Fitting an antibody to a bacterial UPF0310 protein

The site on UPF0310 protein NCTC10437_00062 posed a problem of mixed chemistry. A largely helical surface set aspartates and a glutamate beside small hydrophobic side chains, while neighbouring strands offered a tryptophan, an arginine and another aspartate. An antibody Fv had to cover the nonpolar patches without burying the nearby charges unpaired.

Target sequence: MTNWINTVSRDHVERGVRGRFTQANHGKPHMLRKMERGDWIVFYSPRTVYPDGPALQAFTAIGRIVDDEPYPADISSESPLWRRNVDFLDCVETPIRPLLPDLDFIEDKARWGYKFRFGVFRIDDHDLEVIRAAMVAGVAQASAPS

Starting Fv: VH: QVQLQESGPGLVKPSETLSLTCTVSGFSVRRGIWHWVRQAPGKGLEWLGVIITPAVPFYNTPFTSRLTISVDTSKNQFSLKLSSVTAADTAVYYCARQDPDYFPHWGQGTLVTVSS VL: EIVLTQSPDFQSVTPKEKVTITCRASQSVRDFLHWYQQKPDQSPKLLIKHASTLHSGIPSRFSGSGSGTDFTLTINSLEAEDAATYYCQQSLSYPLTFGQGTKLEIK

Computed backbone of the complex, before any changes:
């Protein structure tokens, strides 16, 4: 079982959450082919809207891959956008900055944004659980009376 | 081989602060997600809280005003402080490691009695 | 908060019998449901993770099933050392919660 980060603007993450899917690398299939059923996928959104929206710098969704291979969004298209199906958890948008000191995949804390330019990449189990626990704990916090 | 051991006073006076330490062996406390769970005599398990990272604790609702969980990376320990204790806080206290989202590693537990 | 309700609270059982313990969640926990065994004066011991996966080193007479809200722990041929209290626990949402426990005693 592998854990993935997918770097996607919030607006695209929101579409995927509603549709129960993910795309990667602007709709290309090559990274999606590496994902297996049961793999975890976490979405990091540098901004609210692609390509030029306001900065966000937050984890925006988390789920599990629930199919075996990529499928085309529109089978009749000559250049289809490729997808995988995702079972999304209830979670809250979670800023990355409070977590940065404890995320192993962030090797250079001063230049922490650098890793995300790779788009889709693997993280270890420690990093996954730090992110998942924070995003899930925030659900309880957001539901509490203020 | 991850091992956890609770330590601290077995007797605490009412209204004082209960303070326990969990010493971690075979794993870095900085890299784990650490929990406290307690069990009153003859009762079930009660989840108290977690420290997800040294900066990110989360406490069960009844304890939010009294409970502090913290990490000491230099001693490879994490700790629990529960203020303003009463007899209702008498319990066996367990530390546990979450891995990945269940508890495969528990300390042996330490009984804390709150009594005058 | 997700409440986990176990049934029965207590059961007196005969060796070699099949024993079934249930856990019902007040809302779906998907497969984020785990089972622990606790013997007197001992810490809890993980038996089953994610509803149905046997933890390493646990005897095959233990099995788990279910998803969503209804879960079952089964001991297919009870051994004397299985006399203990059993807890379900959910890890889907905070606060983490345990069932109230099911105590098994040998007749």

Every structure and outcome here came from computation, not from an assay. Binder residues carry H: for the heavy chain or L: for the light chain, target residues have no prefix, and numbering is sequential along each chain.

In the starting model, the heavy chain faced the acidic side. H:R30 and H:R31 formed salt bridges with D102 and D104, respectively, H:T53 hydrogen-bonded to D102, and H:I33, H:Q98 and H:P100 gathered around E129. H:I52 covered V130 and A133, and H:F58 lay against A137, A140 and Q141. In the light chain, L:R30 paired with D87 and L:D31 with R64, while L:F32 rested on W40 and L:Y94 on V136 and A137.

1. The mutant combining R to N at position H:31, F to D at position L:32 and S to W at position L:93 probably bound far less strongly than the start. It could not be placed reliably on the target, so its contacts were unknown. The edits removed the charge that paired with D104, put a carboxylate where a ring had met W40, and added bulk where a serine had grazed V136. Any of these could have been responsible, and none was kept.

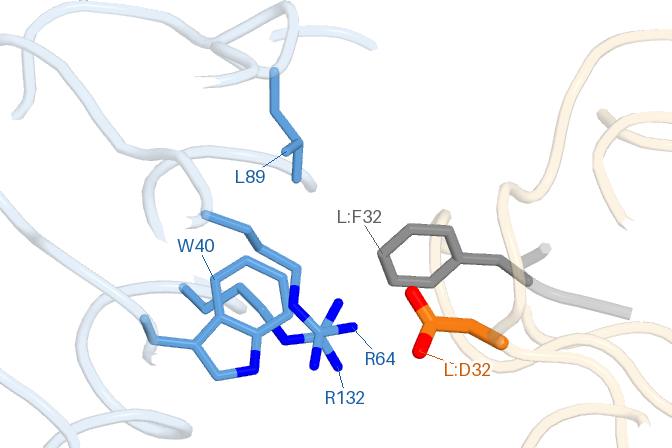
The F to D edit at position L:32, with the old side chain in gray, the new one in orange, and target residues W40, R64, L89 and R132 in blue. Only one of the repeated predictions is pictured each time, with dashes for its possible hydrogen bonds; the text follows the consensus of the predictions, so the two can differ.

2. The predicted effect of T to L at position H:53 was to reduce binding sharply relative to the start. The threonine, in CDR-H2, had hydrogen-bonded to D102 while fitting against both D102 and V130; the mutant had no dependable bound structure. Leucine is larger and lacks a hydroxyl, so it may have crowded the aspartate while depriving it of a partner. The threonine stayed.

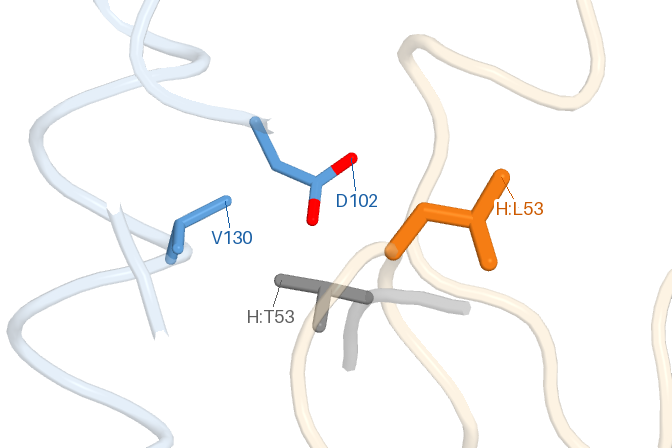
The T to L edit at position H:53, with the mutant laid onto the earlier design's pose beside target residues D102 and V130.

3. With D to S at position H:99, the binder was predicted to hold the target more firmly. The aspartate, in CDR-H3, had made no lasting contact, and the serine only brushed E129, so direct contacts explained little. A plausible inference was that removing a negative charge eased the approach to an acidic helix. This mutant became the best design so far.

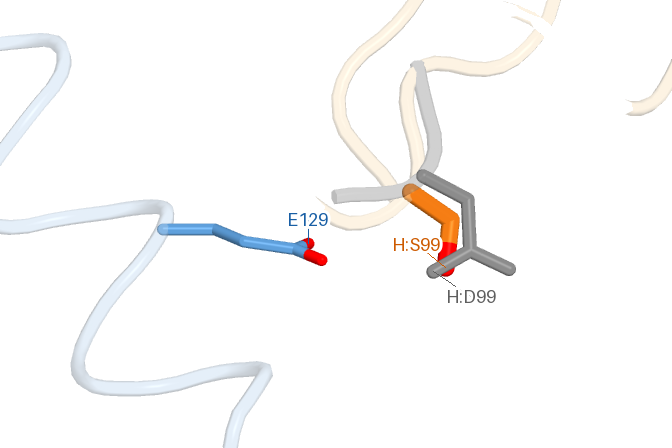
The D to S edit at position H:99, shown with target residue E129.

4. The mutant with P to D at position H:100 underperformed the best design so far in the calculations. The proline had sat against E129. The aspartate traded that contact for a backbone hydrogen bond with R132, and the backbone hydrogen bond between H:R31 and H126 disappeared. Putting an acid near E129 may have been costly, as may losing the proline's rigidity. The edit was dropped.

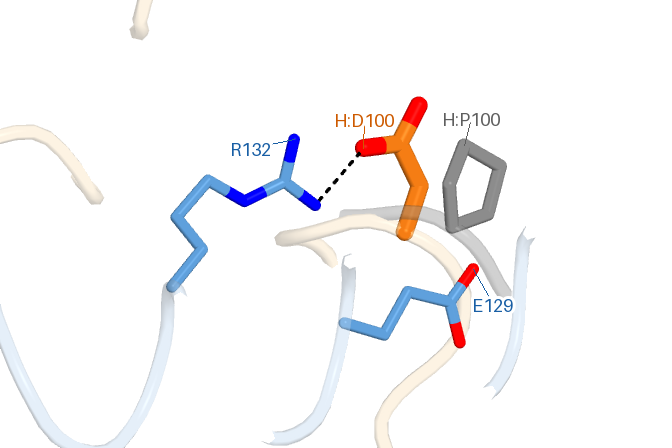
The P to D edit at position H:100, shown with target residues E129 and R132.

5. Taken together, I to K at position H:33 and Y to F at position L:94 appeared in the model to disfavor binding heavily. H:I33 had leaned on E129 and L:Y94 on V136 and A137. A lysine near a glutamate might look attractive, but no trustworthy complex emerged to show a salt bridge. Losing the branched hydrophobic side chain could not be separated from losing the tyrosine hydroxyl, and both edits were discarded.

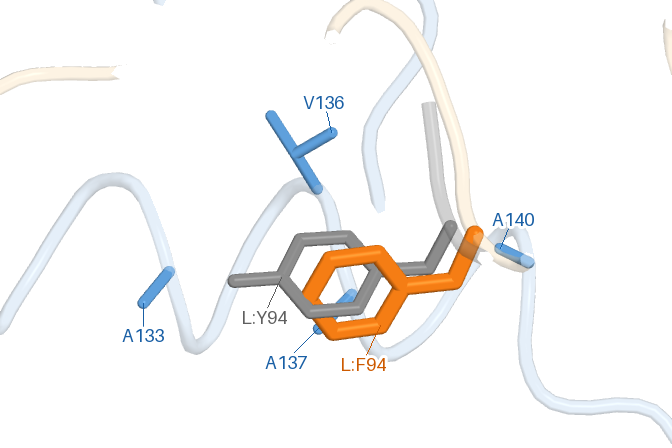
The Y to F edit at position L:94, shown with target residues A133, V136, A137 and A140.

6. Next came S to N at position H:99, which left predicted binding essentially unaffected. The serine's faint contact with E129 vanished, and the asparagine found no consistent partner. That two neutral residues did about equally well suggested the earlier gain had come from removing the aspartate. The serine was retained.

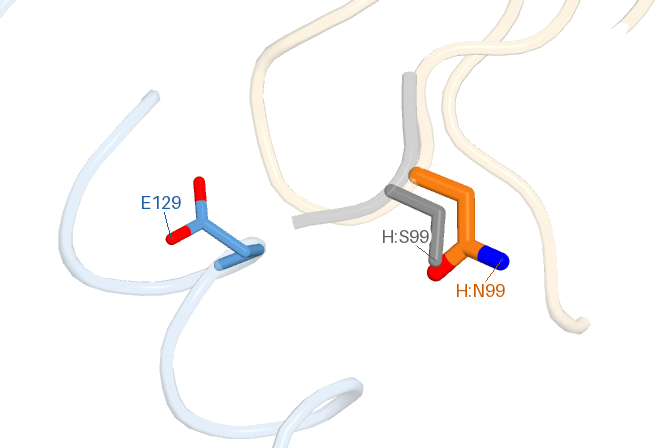
The S to N edit at position H:99, shown with target residue E129.

7. The mutant with F to Y at position L:32 was expected to bind far less strongly than the best design so far. The phenylalanine had nestled against W40 and L89, whereas the tyrosine version gave no reliable docking arrangement. Only a hydroxyl had been added. It may have lacked room, or had to shed water without gaining a hydrogen bond on this nonpolar patch. The phenylalanine stayed.

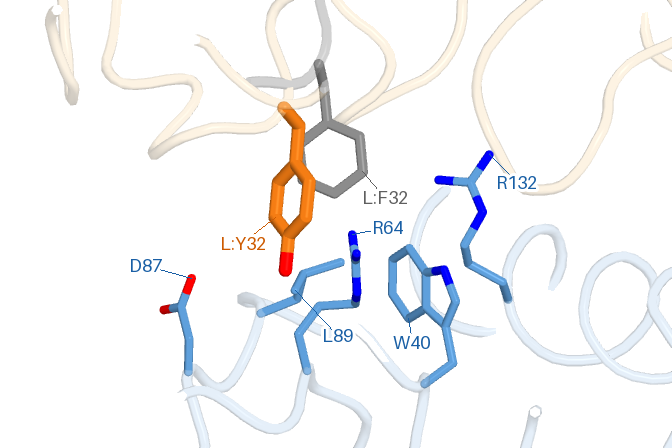
The F to Y edit at position L:32, shown with target residues W40, R64, D87, L89 and R132.

8. What R to Y at position H:30, P to L at position H:100 and Y to F at position L:94 did to computed binding was reduce it greatly. In the best design so far, H:R30 only skimmed P101, D102 and H126, while H:P100 still met E129 and L:Y94 covered V136 and A137. The mutant's placement was too uncertain to reveal which change mattered, and all three were left behind.

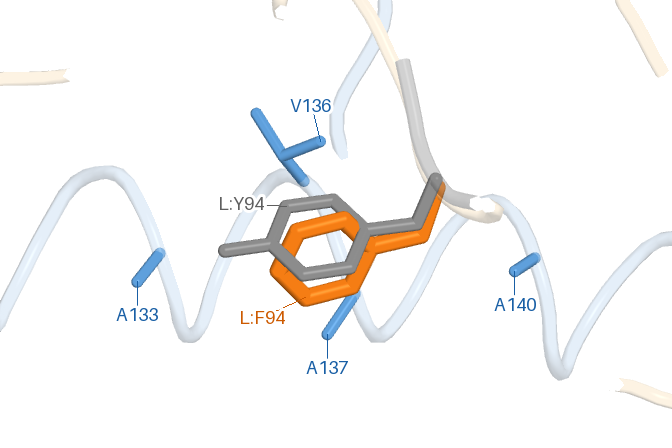
The Y to F edit at position L:94, with V136, A137 and the nearby A133 and A140 of the target.

9. With R to K at position H:31 and F to S at position H:58, the modelled binder held the target more firmly. The arginine had paired with D104 and made a backbone hydrogen bond to H126; the lysine bridged D104 and D124. The serine gave up the phenylalanine's packing against A137, A140 and Q141, retaining only a light touch on Q141. The binder also shifted. H:R30 gained a salt bridge to D104, H:I33 reached H126 and H:I52 reached E129, while H:I52 left A133, H:P100 left E129 and L:Y94 left V136. Better pairing with the acidic patch may have outweighed the lost packing, although neither edit was tested alone. Both were carried forward in the new best design so far.

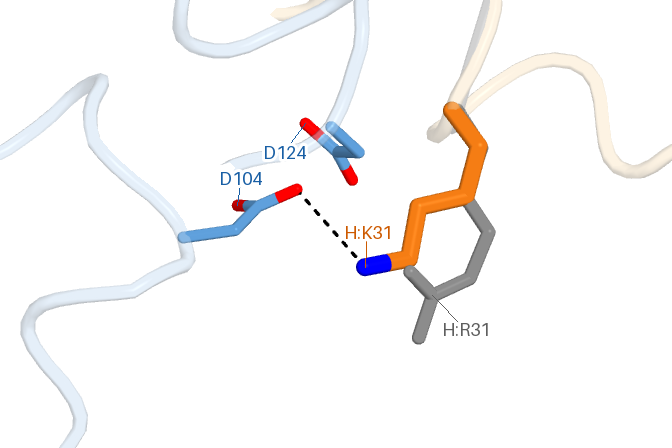
The R to K edit at position H:31, with the old binder laid onto the new pose beside target residues D104 and D124.

10. Given A to N at position H:55, the binder was predicted to fall far short of the best design so far. The alanine had no persistent contact with the target and the mutant had no credible bound position, so contacts did not explain the result. Perhaps CDR-H2 needed a small residue here to keep its shape. The alanine remained.

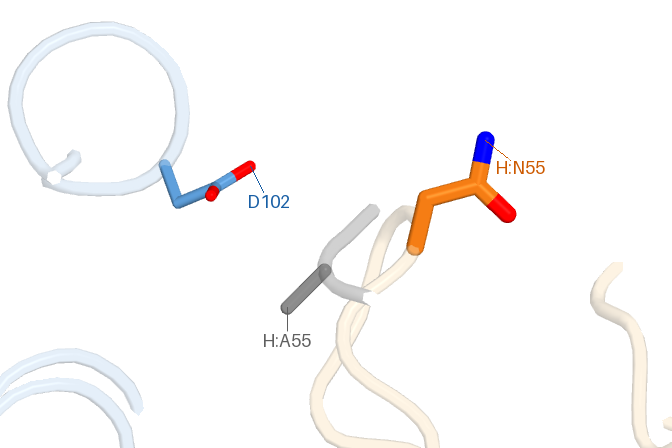
The A to N edit at position H:55, shown with target residue D102.

11. Taken on its own, Y to Q at position L:94 appeared to disfavor modelled binding strongly. Since the shift, the tyrosine had hydrogen-bonded to E129, lain against A137 and G138, and shared a main-chain hydrogen bond with A137. Glutamine can also donate hydrogen bonds, but it lacks the ring's reach and flat surface, which may be why no well-defined complex formed in the prediction. The tyrosine was kept.

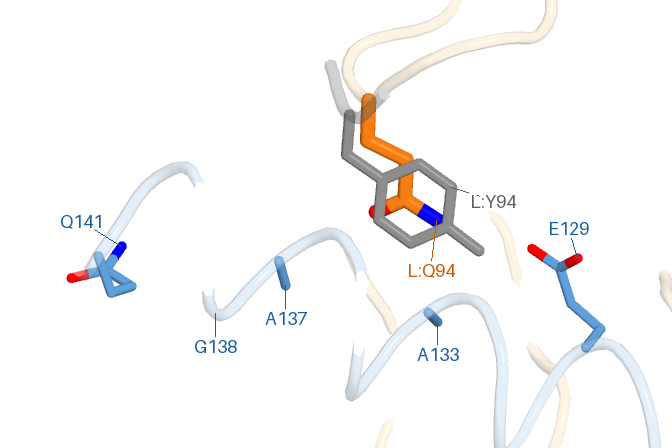
The Y to Q edit at position L:94, shown with target residues E129, A133, A137, G138 and Q141.

12. Here H to T at position L:50 was examined with Y to F at position L:94, and predicted binding was greatly diminished. The histidine had made only glancing contact with M1 and R64, and the mutant's contacts could not be established. Phenylalanine could not have preserved the tyrosine's side-chain hydrogen bond to E129, making it a reasonable suspect. Still, that edit had always come with others, so its own cost was unknown. Neither edit was adopted.

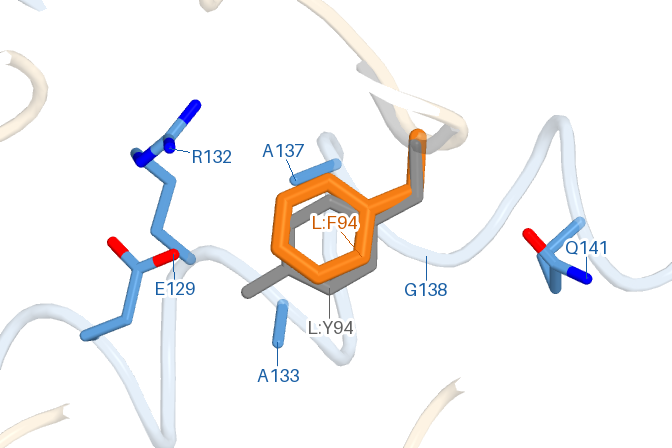
The Y to F edit at position L:94, with the mutant laid onto the earlier design's pose near target residues E129, R132, A137 and G138.

13. The mutant carrying G to A at position H:32 and D to K at position L:31 was expected to bind much less strongly. It found no convincing position on the target. L:D31 had formed a salt bridge with R64, so a lysine would presumably have turned attraction into repulsion. The glycine had lain just within reach of H126, where an added methyl group might also have interfered. The pair was rejected without showing which mattered more.

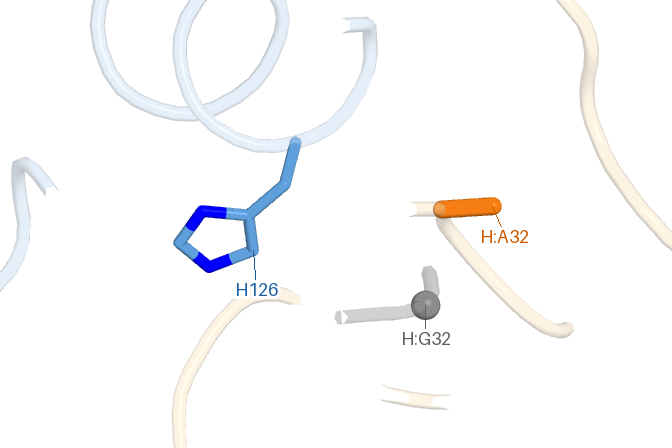
The G to A edit at position H:32, shown with target residue H126.

14. The computed effect of S to K at position H:99 with L to I at position L:92 was a large reduction in binding. By this stage the serine hydrogen-bonded to D125, whereas the lysine made no stable contact despite the nearby acids. The leucine's backbone hydrogen bond with R132 gave way to marginal isoleucine contacts with R132 and V136, and H:Y59 lost a backbone hydrogen bond with Q141. Lysine may have been too long, or isoleucine's branching may have disturbed the local backbone. Both edits were dropped.

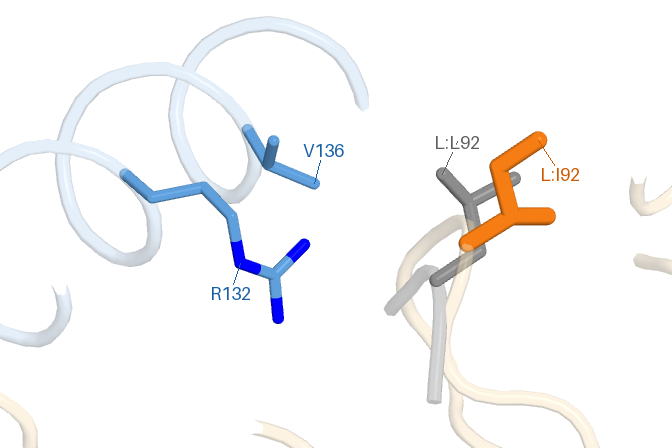
The L to I edit at position L:92, shown with target residues R132 and V136.

15. With P to D at position H:100, R to S at position L:30 and S to A at position L:93, the binder was predicted to hold the target far less firmly. Beforehand, H:P100 had rested on M1 and L:S93 on A137. L:R30 had paired with D87, hydrogen-bonded to the F88 backbone and lain along L89, a combination serine could hardly reproduce. The aspartate edit had also fared poorly alone, though before the shift. No reliable structure was available to apportion the loss, and none of the edits was kept.

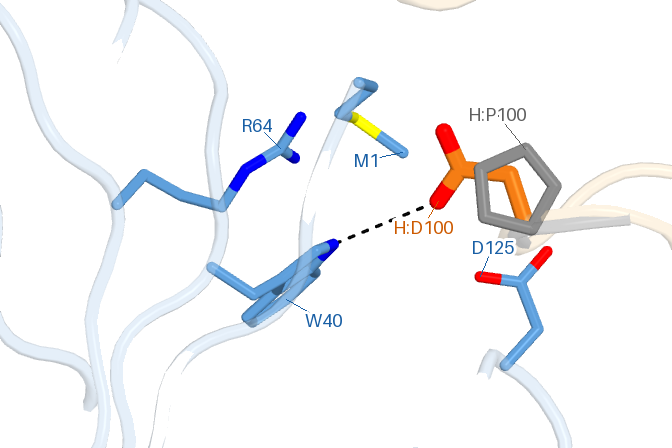
The P to D edit at position H:100, shown with target residues M1, W40, R64 and D125.

16. The mutant with R to H at position H:30, D to Q at position H:101 and S to K at position L:93 outperformed the best design so far in the calculations. The histidine replaced a salt bridge to D104 with a hydrogen bond and close packing. Where the aspartate had scarcely reached R132, the glutamine hydrogen-bonded to it and settled against W40. The lysine lay on A137, as the serine had. Elsewhere, L:F32 gained contact with R64, while the hydrogen bonds from H:Y59 to Q141 and H:S99 to D125 were lost. A longer, neutral amide plausibly suited a spot beside tryptophan, but no edit could be credited individually. All three were kept.

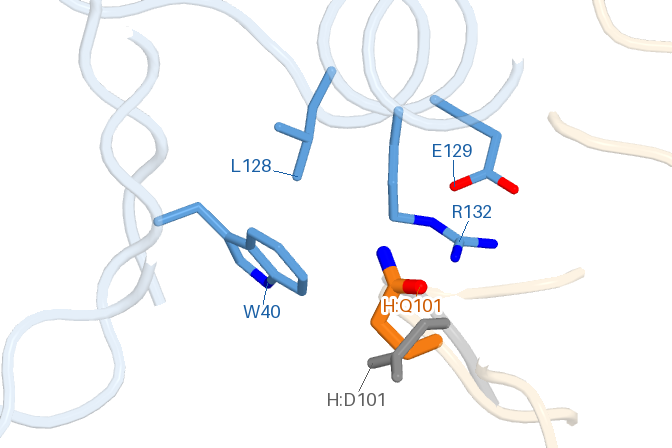
The D to Q edit at position H:101, shown with target residues W40, L128, E129 and R132.

That mutant was the overall best, with a confidently modelled interface and predicted binding far better than the start. It differed from the start in carrying H:H30, H:K31, H:S58, H:S99, H:Q101 and L:K93.

Final Fv: VH: QVQLQESGPGLVKPSETLSLTCTVSGFSVHKGIWHWVRQAPGKGLEWLGVIITPAVPSYNTPFTSRLTISVDTSKNQFSLKLSSVTAADTAVYYCARQSPQYFPHWGQGTLVTVSS VL: EIVLTQSPDFQSVTPKEKVTITCRASQSVRDFLHWYQQKPDQSPKLLIKHASTLHSGIPSRFSGSGSGTDFTLTINSLEAEDAATYYCQQSLKYPLTFGQGTKLEIK

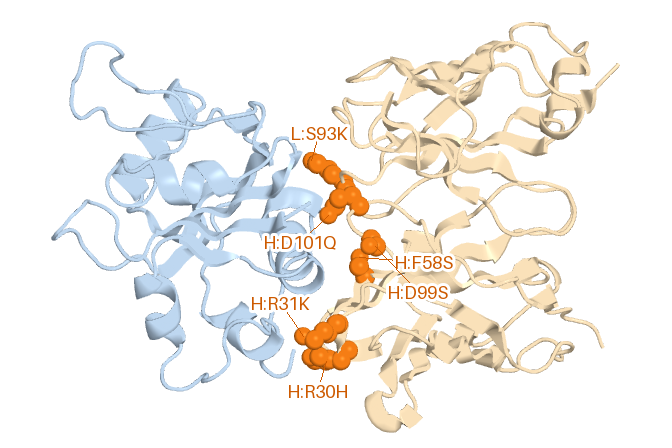
The whole final complex, with the target in pale blue, the binder in pale orange and the side chains that differ from the start as orange spheres.

On the acidic side of this target, the predictions favored hydrogen-bond donors and well-placed positive charge: threonine at H:53 for D102, histidine at H:30 for D104, and lysine at H:31 for D124. The isoleucines at H:33 and H:52 supplied nonpolar packing over H126, E129 and V130, while H:Q98 and L:Y94 gave E129 polar partners. A small, neutral polar residue was preferred to aspartate at H:99.

Toward the strands, the favored design set phenylalanine at L:32 against W40, R64 and L89, next to an arginine at L:30 for D87 and an aspartate at L:31 for R64. Glutamine at H:101 spanned W40 and R132, and L:S91 and L:L92 engaged R132 through backbone hydrogen bonds. These charge pairs and the glutamine were supported by modelled contacts and combined edits only.

The clearest warnings came from single edits. The predictions disfavored aspartate at H:99 or H:100, leucine at H:53, asparagine at H:55, tyrosine at L:32 and glutamine at L:94. Overall, they favored keeping acids away from E129, preserving the closely fitted aromatic rings, and giving the target's charges partners of suitable size and reach.